# Shaping an antibody against a bacterial plasmid stabilization protein

How can an antibody grip a surface where acidic, basic and nonpolar side chains lie close together? This site on a bacterial plasmid stabilization protein poses that problem: any charge pulled out of water needs a compensating partner. All structures and binding outcomes here come from computation, not measurement.

Target: MNSSENSTYKVQLLAQPRSYLKRVDRATQKRIATAIEAISANPVSGPNIKPLRGFTQKYRYRVGDIRIIYNVKIEERLIIIEVIGPRGDVYKK

Starting Fv: VH: QVQLVQSGAEVKKPGASVKVSCKASGYTFTDYHMNWVRQAPGQGLEWMGEINPKKGTTYYDEKFQGRVTMTRDTSISTAYMELSRLRSDDTAVYYCARPYNKGTDSLAYWGQGTTVTVSS VL: DIQMTQSPSFLSASVGDRVTITCRASQSITSRLAWYQQKPEKAPKRLIYKASNLSSGVPSRFSGSGSGTEFTLTISSLQPEDFATYYCQQVFIKPDTFGQGTKLEIK

The two are predicted to dock like this:
């Protein structure tokens, strides 16, 4: 096994995250990209990660005032980014 | 040695379907996603989608959603890509390709390609 | 979708030249970029992964650099076998889009 290409999770964005990234400025896009990279490397633990109560495989990652809500499909090694936005907005269902 | 061997060239009429096969050897087939990439004559590479051969789950580029079906037969370590309602601009070489490892999506291993010609 | 734009689309150079090809992403892809070489009538060959890591068996005259949105592939001293088309690909967020390619020809 070649450890220099260690596995990370593949990333898929749902419609809302794709639209959100189109609306925000370049600096914010870079911050979110860095956060998504961190999620894909360690999706279930870290200082910015909390599991969402009531969900088995859903988590929240914080980036300043921005929250990223995602689902982890461990067997598929896949992260699905479901919602991105300011903290006041992402918890509205 | 990792090898991906594809089915032979196909000539089709508009409106038909084509199914390209990709037989894998030299590794555990179900451990890696299989990717499909096409290249029209004189044009660049175009990512079409991928399949998880263990679960059979797929992800398709929106361009092909509704016309492409990716499947596999794990008993013979073979992946398939079927494209329906063919048009002349579907004329291309179709490649299967596998990433280097489970978490890296860059494509280290490629099939030899399958030429599909769609003409009236 | 993330768009990948290569430049130049076409490049003419001589054996021994230093050649630089660039790839720009429409949004940050961190360092999740690969470079491929393709010769006529052949499948692509991966040269570089994660922007700067040389694939096994690839000559050391090839190198990659960059992160975020701007990336380069450099051939330090062009050899006759390096005349080919080169593609970048982002592998950060599906779909895994390719650049349009750079055709490198002998002068």
């Amino acid at each position: 096994m070649n450890s220099s290409e260690n596995s990370t999770y593949k990333v898929q964005l749902l419609a809302q995250p794709r639209s959100y990234l189109k609306r925000v400025d370049r600096a914010t896009q870079k911050r979110i990209a860095t956060a998504i990279e961190a999620i894909s490397a360690n999706p279930v633990s870290g200082p910015n990660i909390k599991p969402l109560r009531g969900f088995t495989q859903k988590y929240r990652y914080r980036v300043g005032d921005i929250r990223i809500i995602y689902n982890v499909k461990i067997e598929e090694r896949l992260i699905i980014i479901e919602v991105i936005g300011p903290r006041g907005d992402v918890y509205k269902k | 040695q990792v090898q991906l061997v594809q089915s032979g060239a196909e000539v089709k009429k508009p409106g038909a379907s084509v199914k390209v096969s990709c037989k894998a050897s030299g590794y555990t087939f179900t451990d890696y996603h299989m990717n499909w990439v096409r290249q029209a004559p004189g044009q660049g590479l175009e990512w079409m989608g991928e399949i998880n051969p263990k679960k059979g789950t797929t992800y398709y580029d929106e361009k092909f959603q509704g016309r492409v079906t990716m499947t596999r037969d794990t008993s013979i370590s073979t992946a398939y890509m079927e494209l329906s309602r063919l048009r002349s601009d579907d004329t291309a070489v179709y490649y299967c390709a596998r990433p280097y490892n489970k978490g890296t999506d860059s494509l280290a291993y490629w099939g030899q390609g399958t030429t599909v010609t769609v003409s009236s | 979708d993330i768009q990948m734009t290569q430049s130049p689309s076409f490049l003419s150079a001589s054996v021994g030249d230093r050649v630089t090809i660039t790839c720009r992403a429409s949004q940050s892809i961190t360092s999740r970029l690969a470079w491929y070489q393709q010769k006529p009538e052949k499948a692509p060959k991966r040269l570089i992964y994660k922007a700067s890591n040389l694939s096994s068996g690839v000559p050391s005259r090839f190198s990659g650099s960059g992160s975020g949105t701007e990336f380069t592939l450099t051939i330090s001293s062009l050899q006759p076998e390096d005349f080919a088309t080169y593609y970048c690909q982002q592998v950060f967020i599906k779909p895994d889009t390719f650049g349009q390619g750079t055709k490198l020809e002998i002068k």

Numbering is sequential along each chain. Antibody residues are marked VH or VL, and unmarked residues are the target's. Each variant is compared with the parent, the best design so far.

## 1. What does VL R32I + VL K94R do?

Prediction: Affinity is lower. In CDR-L1, isoleucine cannot reproduce arginine's salt bridge to target E37 or hydrogen bonds to S40 and the Y9 backbone. VL K94, which pairs backbones with V11, changes too, so either mutation could be responsible.

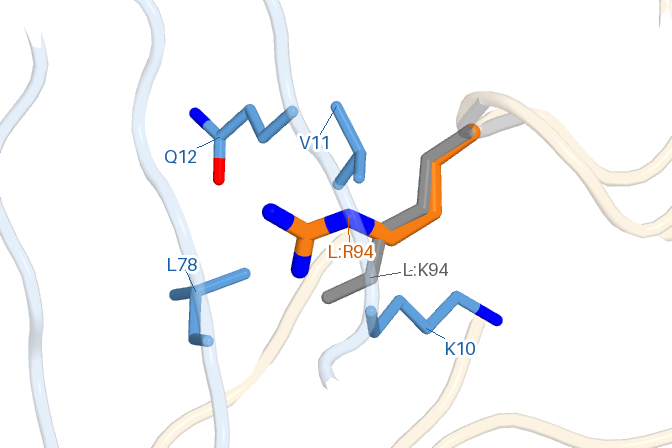
VL K94R overlaid on the parent's pose near target K10, V11 and Q12, with the old side chain gray, the new orange and the target blue. Each close-up shows one of several predicted models, with close polar atoms joined by dashes; a bond that most other predictions lack is treated as absent in the text.

## 2. How does VL F92V fare?

Prediction: It is expected to diminish binding. This CDR-L3 ring rests on target helix residues A33, I36 and E37, which the smaller valine probably covers poorly.

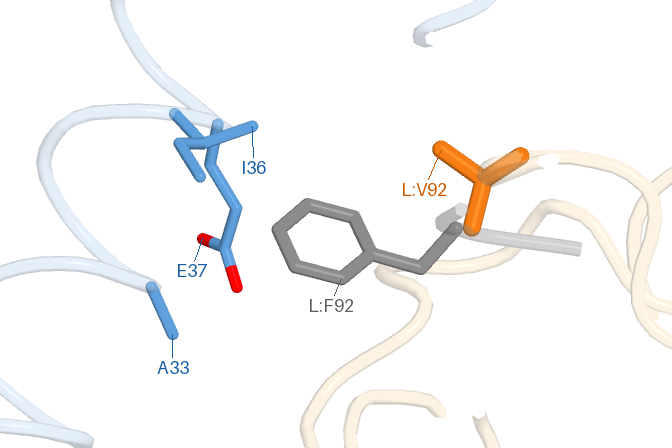
VL F92V beside target A33, I36 and E37.

## 3. What about VH N52D + VH N101R + VL Y49R + VL I93R?

Prediction: The modelled complex is greatly destabilized, with no reliable pose. Arginines replace VH N101 and VL Y49, both against target E5, and VL I93, against nonpolar V11 and L13. Charge on that greasy patch may be costly, as may aspartate near E76.

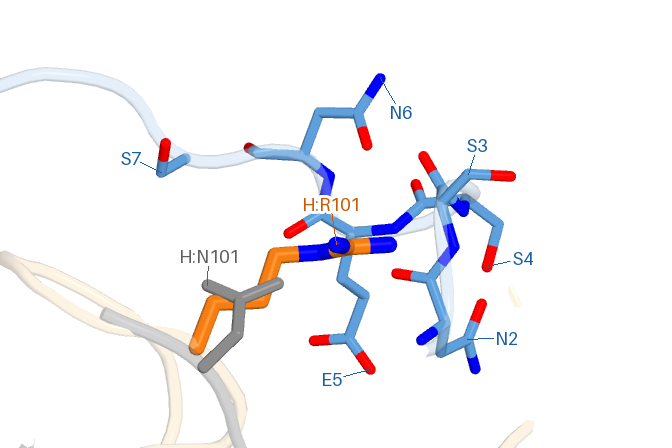
VH N101R overlaid on the parent's pose beside target N2 through S7.

## 4. What follows from VL D96Y?

Prediction: Computed affinity falls. The CDR-L3 aspartate forms a salt bridge with target K10, and neutral, bulky tyrosine presumably forfeits that attraction.

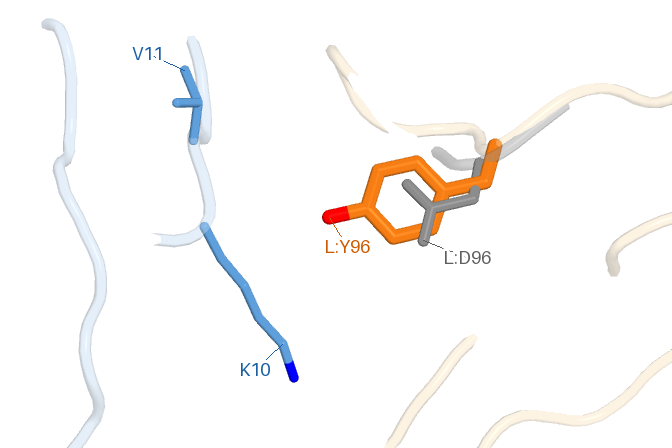
VL D96Y near target K10 and V11.

## 5. How does VH Y59T + VH Y100N + VL T30Y + VL F92V compare?

Prediction: Affinity is far lower. The VH mutations remove rings that lie against target Q12, N2 and E5. VL T30, which hydrogen-bonds to E37, becomes much bulkier, and the unfavorable valine returns. Several losses probably add up.

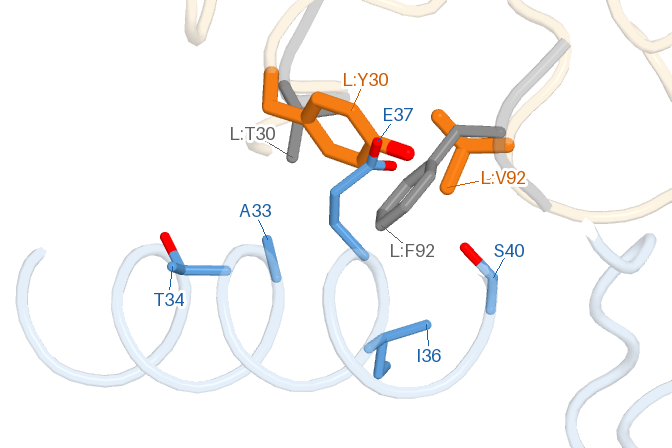
VL T30Y + VL F92V overlaid on the parent's pose near target A33, I36 and E37.

## 6. What does VH D105E + VL R32N + VL K50Q + VL I93V do?

Prediction: The set is expected to diminish binding. In order, it alters salt-bridge partners of target K10 and E37, a hydrogen-bond partner of the S4 backbone, and packing against V11 and L13. With the pose uncertain, the cause is unresolved.

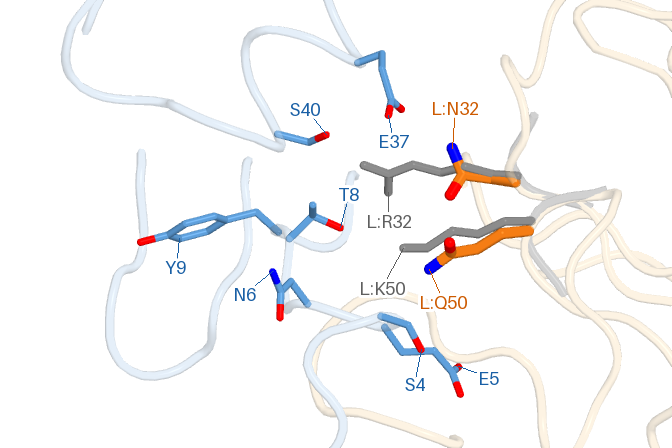
VL R32N + VL K50Q overlaid on the parent's pose near target S4, Y9, E37 and S40.

## 7. And VL R32T alone?

Prediction: It destabilizes the modelled complex, so the starting design remains the parent. Short, branched threonine probably cannot reach arginine's polar partners, target Y9, E37 and S40.

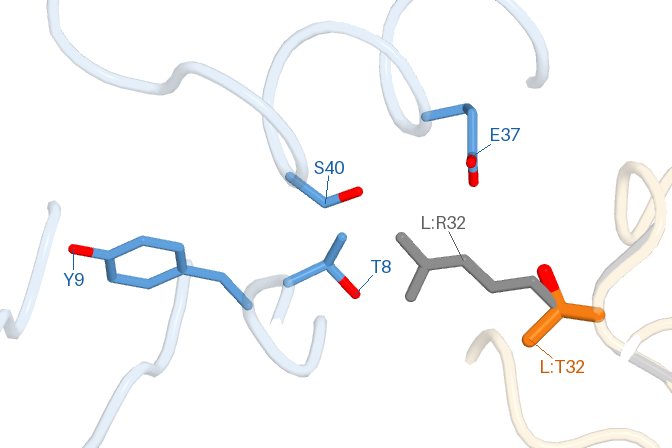
VL R32T overlaid on the parent's pose near target Y9, E37 and S40.

## 8. What happens with VH N52F?

Prediction: Affinity is far higher, and this variant becomes the parent. The CDR-H2 asparagine only grazes target E76, whereas phenylalanine lies against E75 and E76, plausibly using the nonpolar stems of these glutamates. Nearby, VH K55 gains a salt bridge to E76, although VH D105 loses its bridge to K10.

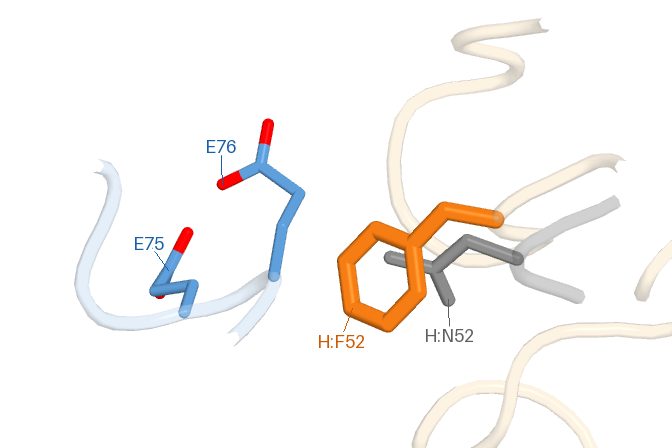
VH N52F beside target E75 and E76.

## 9. How does VH H33Y + VH Y100L fare?

Prediction: The pair is expected to boost binding and is carried forward. In CDR-H1, tyrosine keeps histidine's contact with target E76, hydrogen-bonds to its backbone and reaches K10. VH T57 also gains a hydrogen bond to E76. Neither residue at VH 100 steadily touches the target here, so VH Y33 is the likelier contributor, though it is not tested alone.

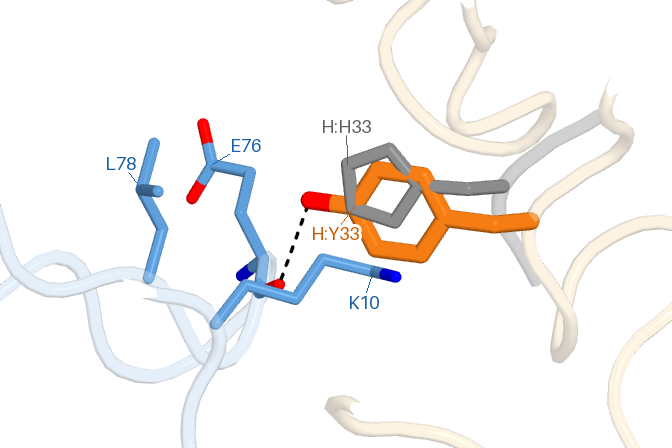
VH H33Y near target K10, E76 and L78.

## 10. What does VL R32N do by itself?

Prediction: Computed affinity is about the same, and the parent stays. Arginine's contact with target T8 and salt bridge to E37 give way to a hydrogen bond with E37. In this parent, a neutral polar contact apparently suffices.

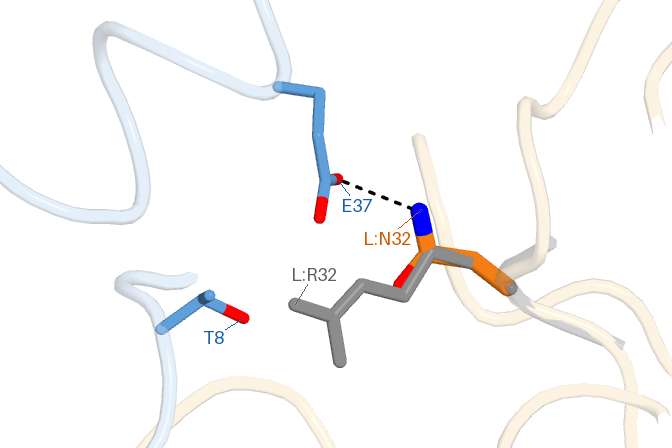
VL R32N near target T8 and E37.

## 11. What about VH Y33H + VH F52N + VH K102S + VL K94A?

Prediction: Modelled binding is sharply diminished. The reverted VH positions hydrogen-bond to target E76 but give up their aromatic packing. VL A94 keeps the backbone pairing with V11 while losing K10 and Q12. The pose shifts, and VH K55 loses its bridge to E75. New hydrogen bonds seem not to repay these losses.

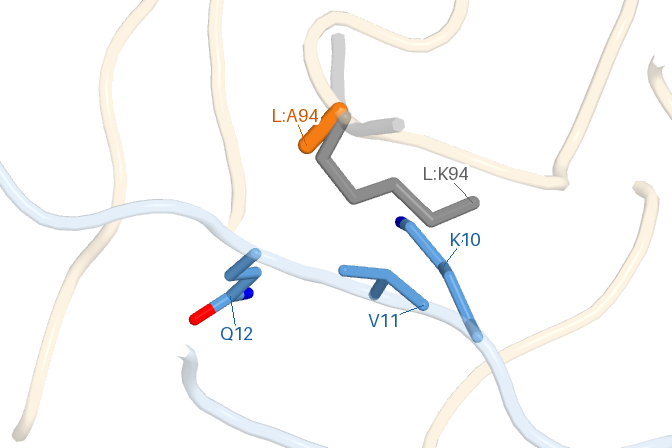
VL K94A beside target K10, V11 and Q12.

## 12. How does VH K55N + VH K102W + VL F92W + VL K94W compare?

Prediction: These mutations are expected to destabilize the complex severely. Asparagine cannot keep the salt bridge to target E75, and the tryptophans may crowd K10 and the helix around I36. No dependable pose emerges to check either idea.

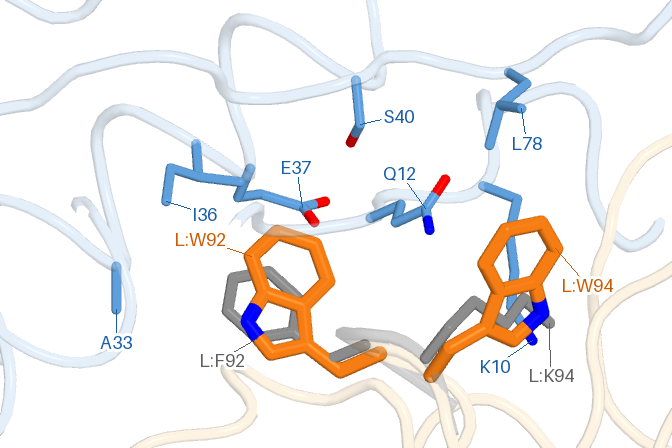
VL K94W + VL F92W near target K10, Q12, A33, I36 and E37.

## 13. What follows from VH K102P + VH T104S + VH D105L + VL R32K?

Prediction: Affinity is higher, making this the new parent. In CDR-H3, leucine replaces a now disengaged aspartate and settles against target T8 and K10. VH S104 trades threonine's contacts along T8 to K10 for a hydrogen bond to E5, while VH P102 only brushes R77. VL K32 hydrogen-bonds to T8 and S40 but lacks the E37 bridge. The loop may fit better, though credit belongs to the whole set.

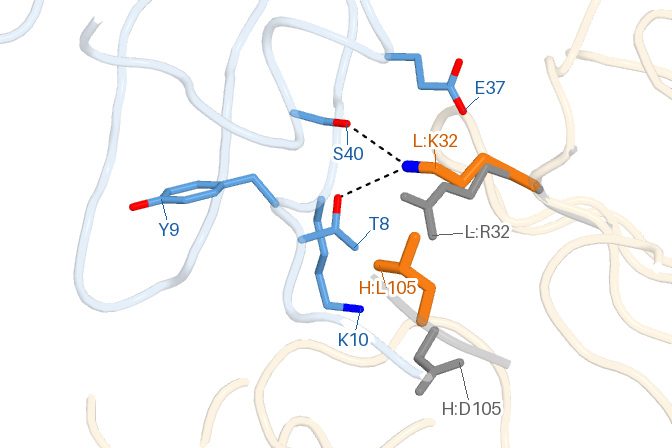
VL R32K + VH D105L near target T8, K10, E37 and S40.

## 14. What happens with VH D31Q?

Prediction: Modelled binding is essentially unchanged, and the mutation is not kept. Neither CDR-H1 side chain steadily contacts the target. A new salt bridge from VH K54 to E75 brings no evident benefit.

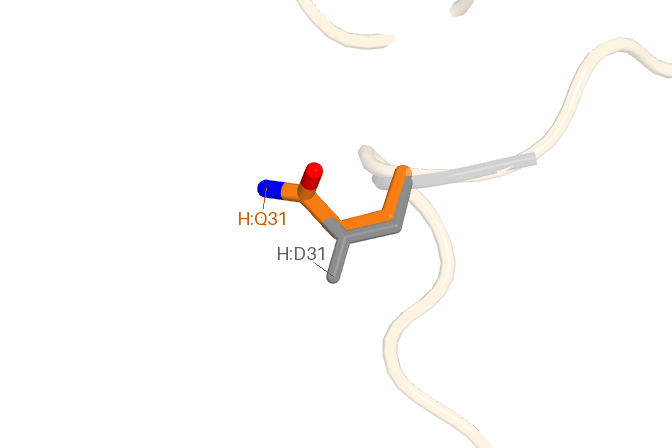
VH D31Q, with no target residue close enough to draw.

## 15. How does VL Q27Y + VL Y49N fare?

Prediction: Computed affinity holds level, so the parent stays. The CDR-L1 tyrosine gains packing against target Q29, while removing the framework tyrosine sacrifices contacts with S4 and E5. The effects may cancel, or both may be small.

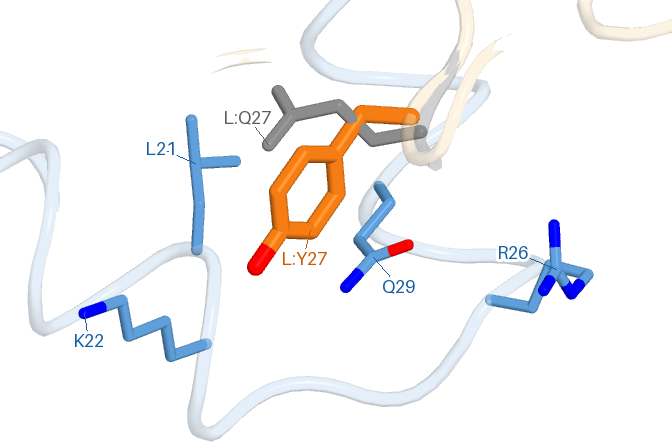
VL Q27Y near target L21, R26 and Q29.

## 16. What does VH Y59H do?

Prediction: The modelled complex is about as stable, and the parent is retained. The CDR-H2 tyrosine touches target Q12 and hydrogen-bonds to R18. Histidine leans on L78 instead, apparently an even exchange.

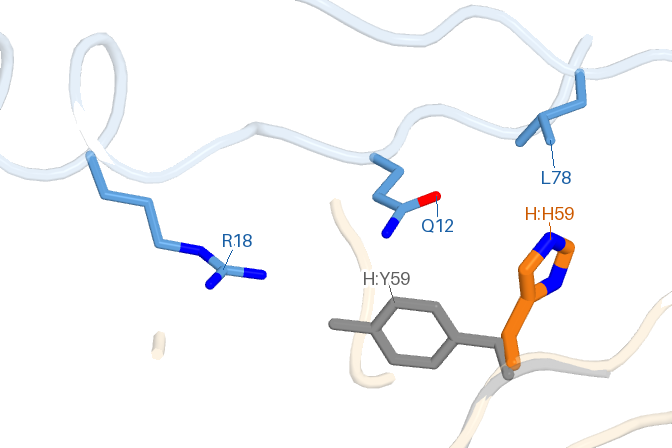
VH Y59H near target Q12, R18 and L78.

## 17. What about VH G103R + VL F92H?

Prediction: Affinity is far lower. The CDR-H3 glycine pairs backbones with target T8; arginine loses that bond and brings its positive charge near R77. VL H92 bonds to the V11 backbone but lacks phenylalanine's helix packing. Both repulsion and lost packing may contribute.

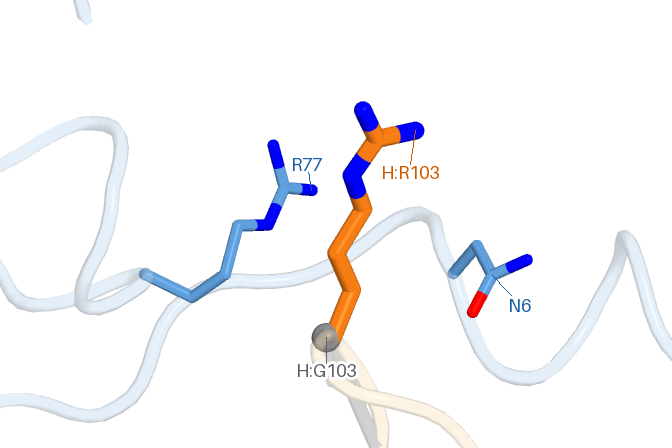
VH G103R near target N6 and R77, with the parent overlaid on the variant's pose.

## Which design comes out best?

Variant 13 does, with predicted affinity far above the start. It carries VH H33Y + VH N52F + VH Y100L + VH K102P + VH T104S + VH D105L + VL R32K.

Final Fv: VH: QVQLVQSGAEVKKPGASVKVSCKASGYTFTDYYMNWVRQAPGQGLEWMGEIFPKKGTTYYDEKFQGRVTMTRDTSISTAYMELSRLRSDDTAVYYCARPLNPGSLSLAYWGQGTTVTVSS VL: DIQMTQSPSFLSASVGDRVTITCRASQSITSKLAWYQQKPEKAPKRLIYKASNLSSGVPSRFSGSGSGTEFTLTISSLQPEDFATYYCQQVFIKPDTFGQGTKLEIK

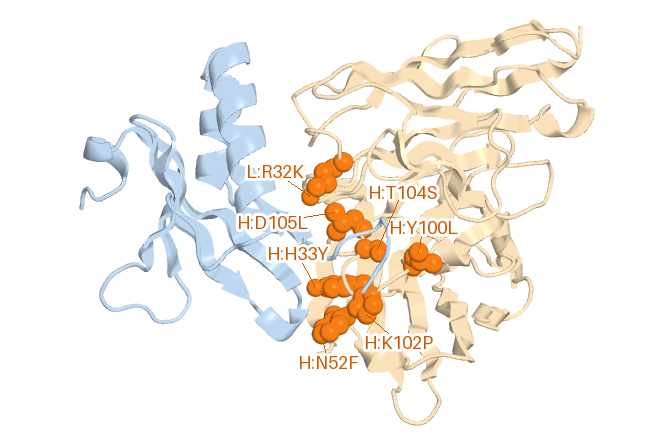
The final complex, with the target pale blue, the binder pale orange and side chains that differ from the start as orange spheres.

## What does this target want from a binder?

The predictions favor packing against the stems of charged residues, with polar partners for their tips. Around target E75 and E76, that means an aromatic ring at VH 52, the clearest single gain, supported by VH Y33, VH K55 and VH T57. Target K10 takes acidic partners at VH 50 and VL 96, with VH L105 alongside.

Nonpolar patches are best served by VL F92 on the helix and VL I93 on V11 and L13. VH G103 and VL K94 supply backbone pairing, and VL 32 appears to need a polar side chain that reaches the target, though not necessarily a charged one.

The predictions argue against shrinking VL F92, replacing the VL D96 charge with tyrosine, or putting threonine at VL 32. Less certainly, because the mutations come in groups, they also disfavor arginine at VL 93 or VH 103 and tryptophans in CDR-L3.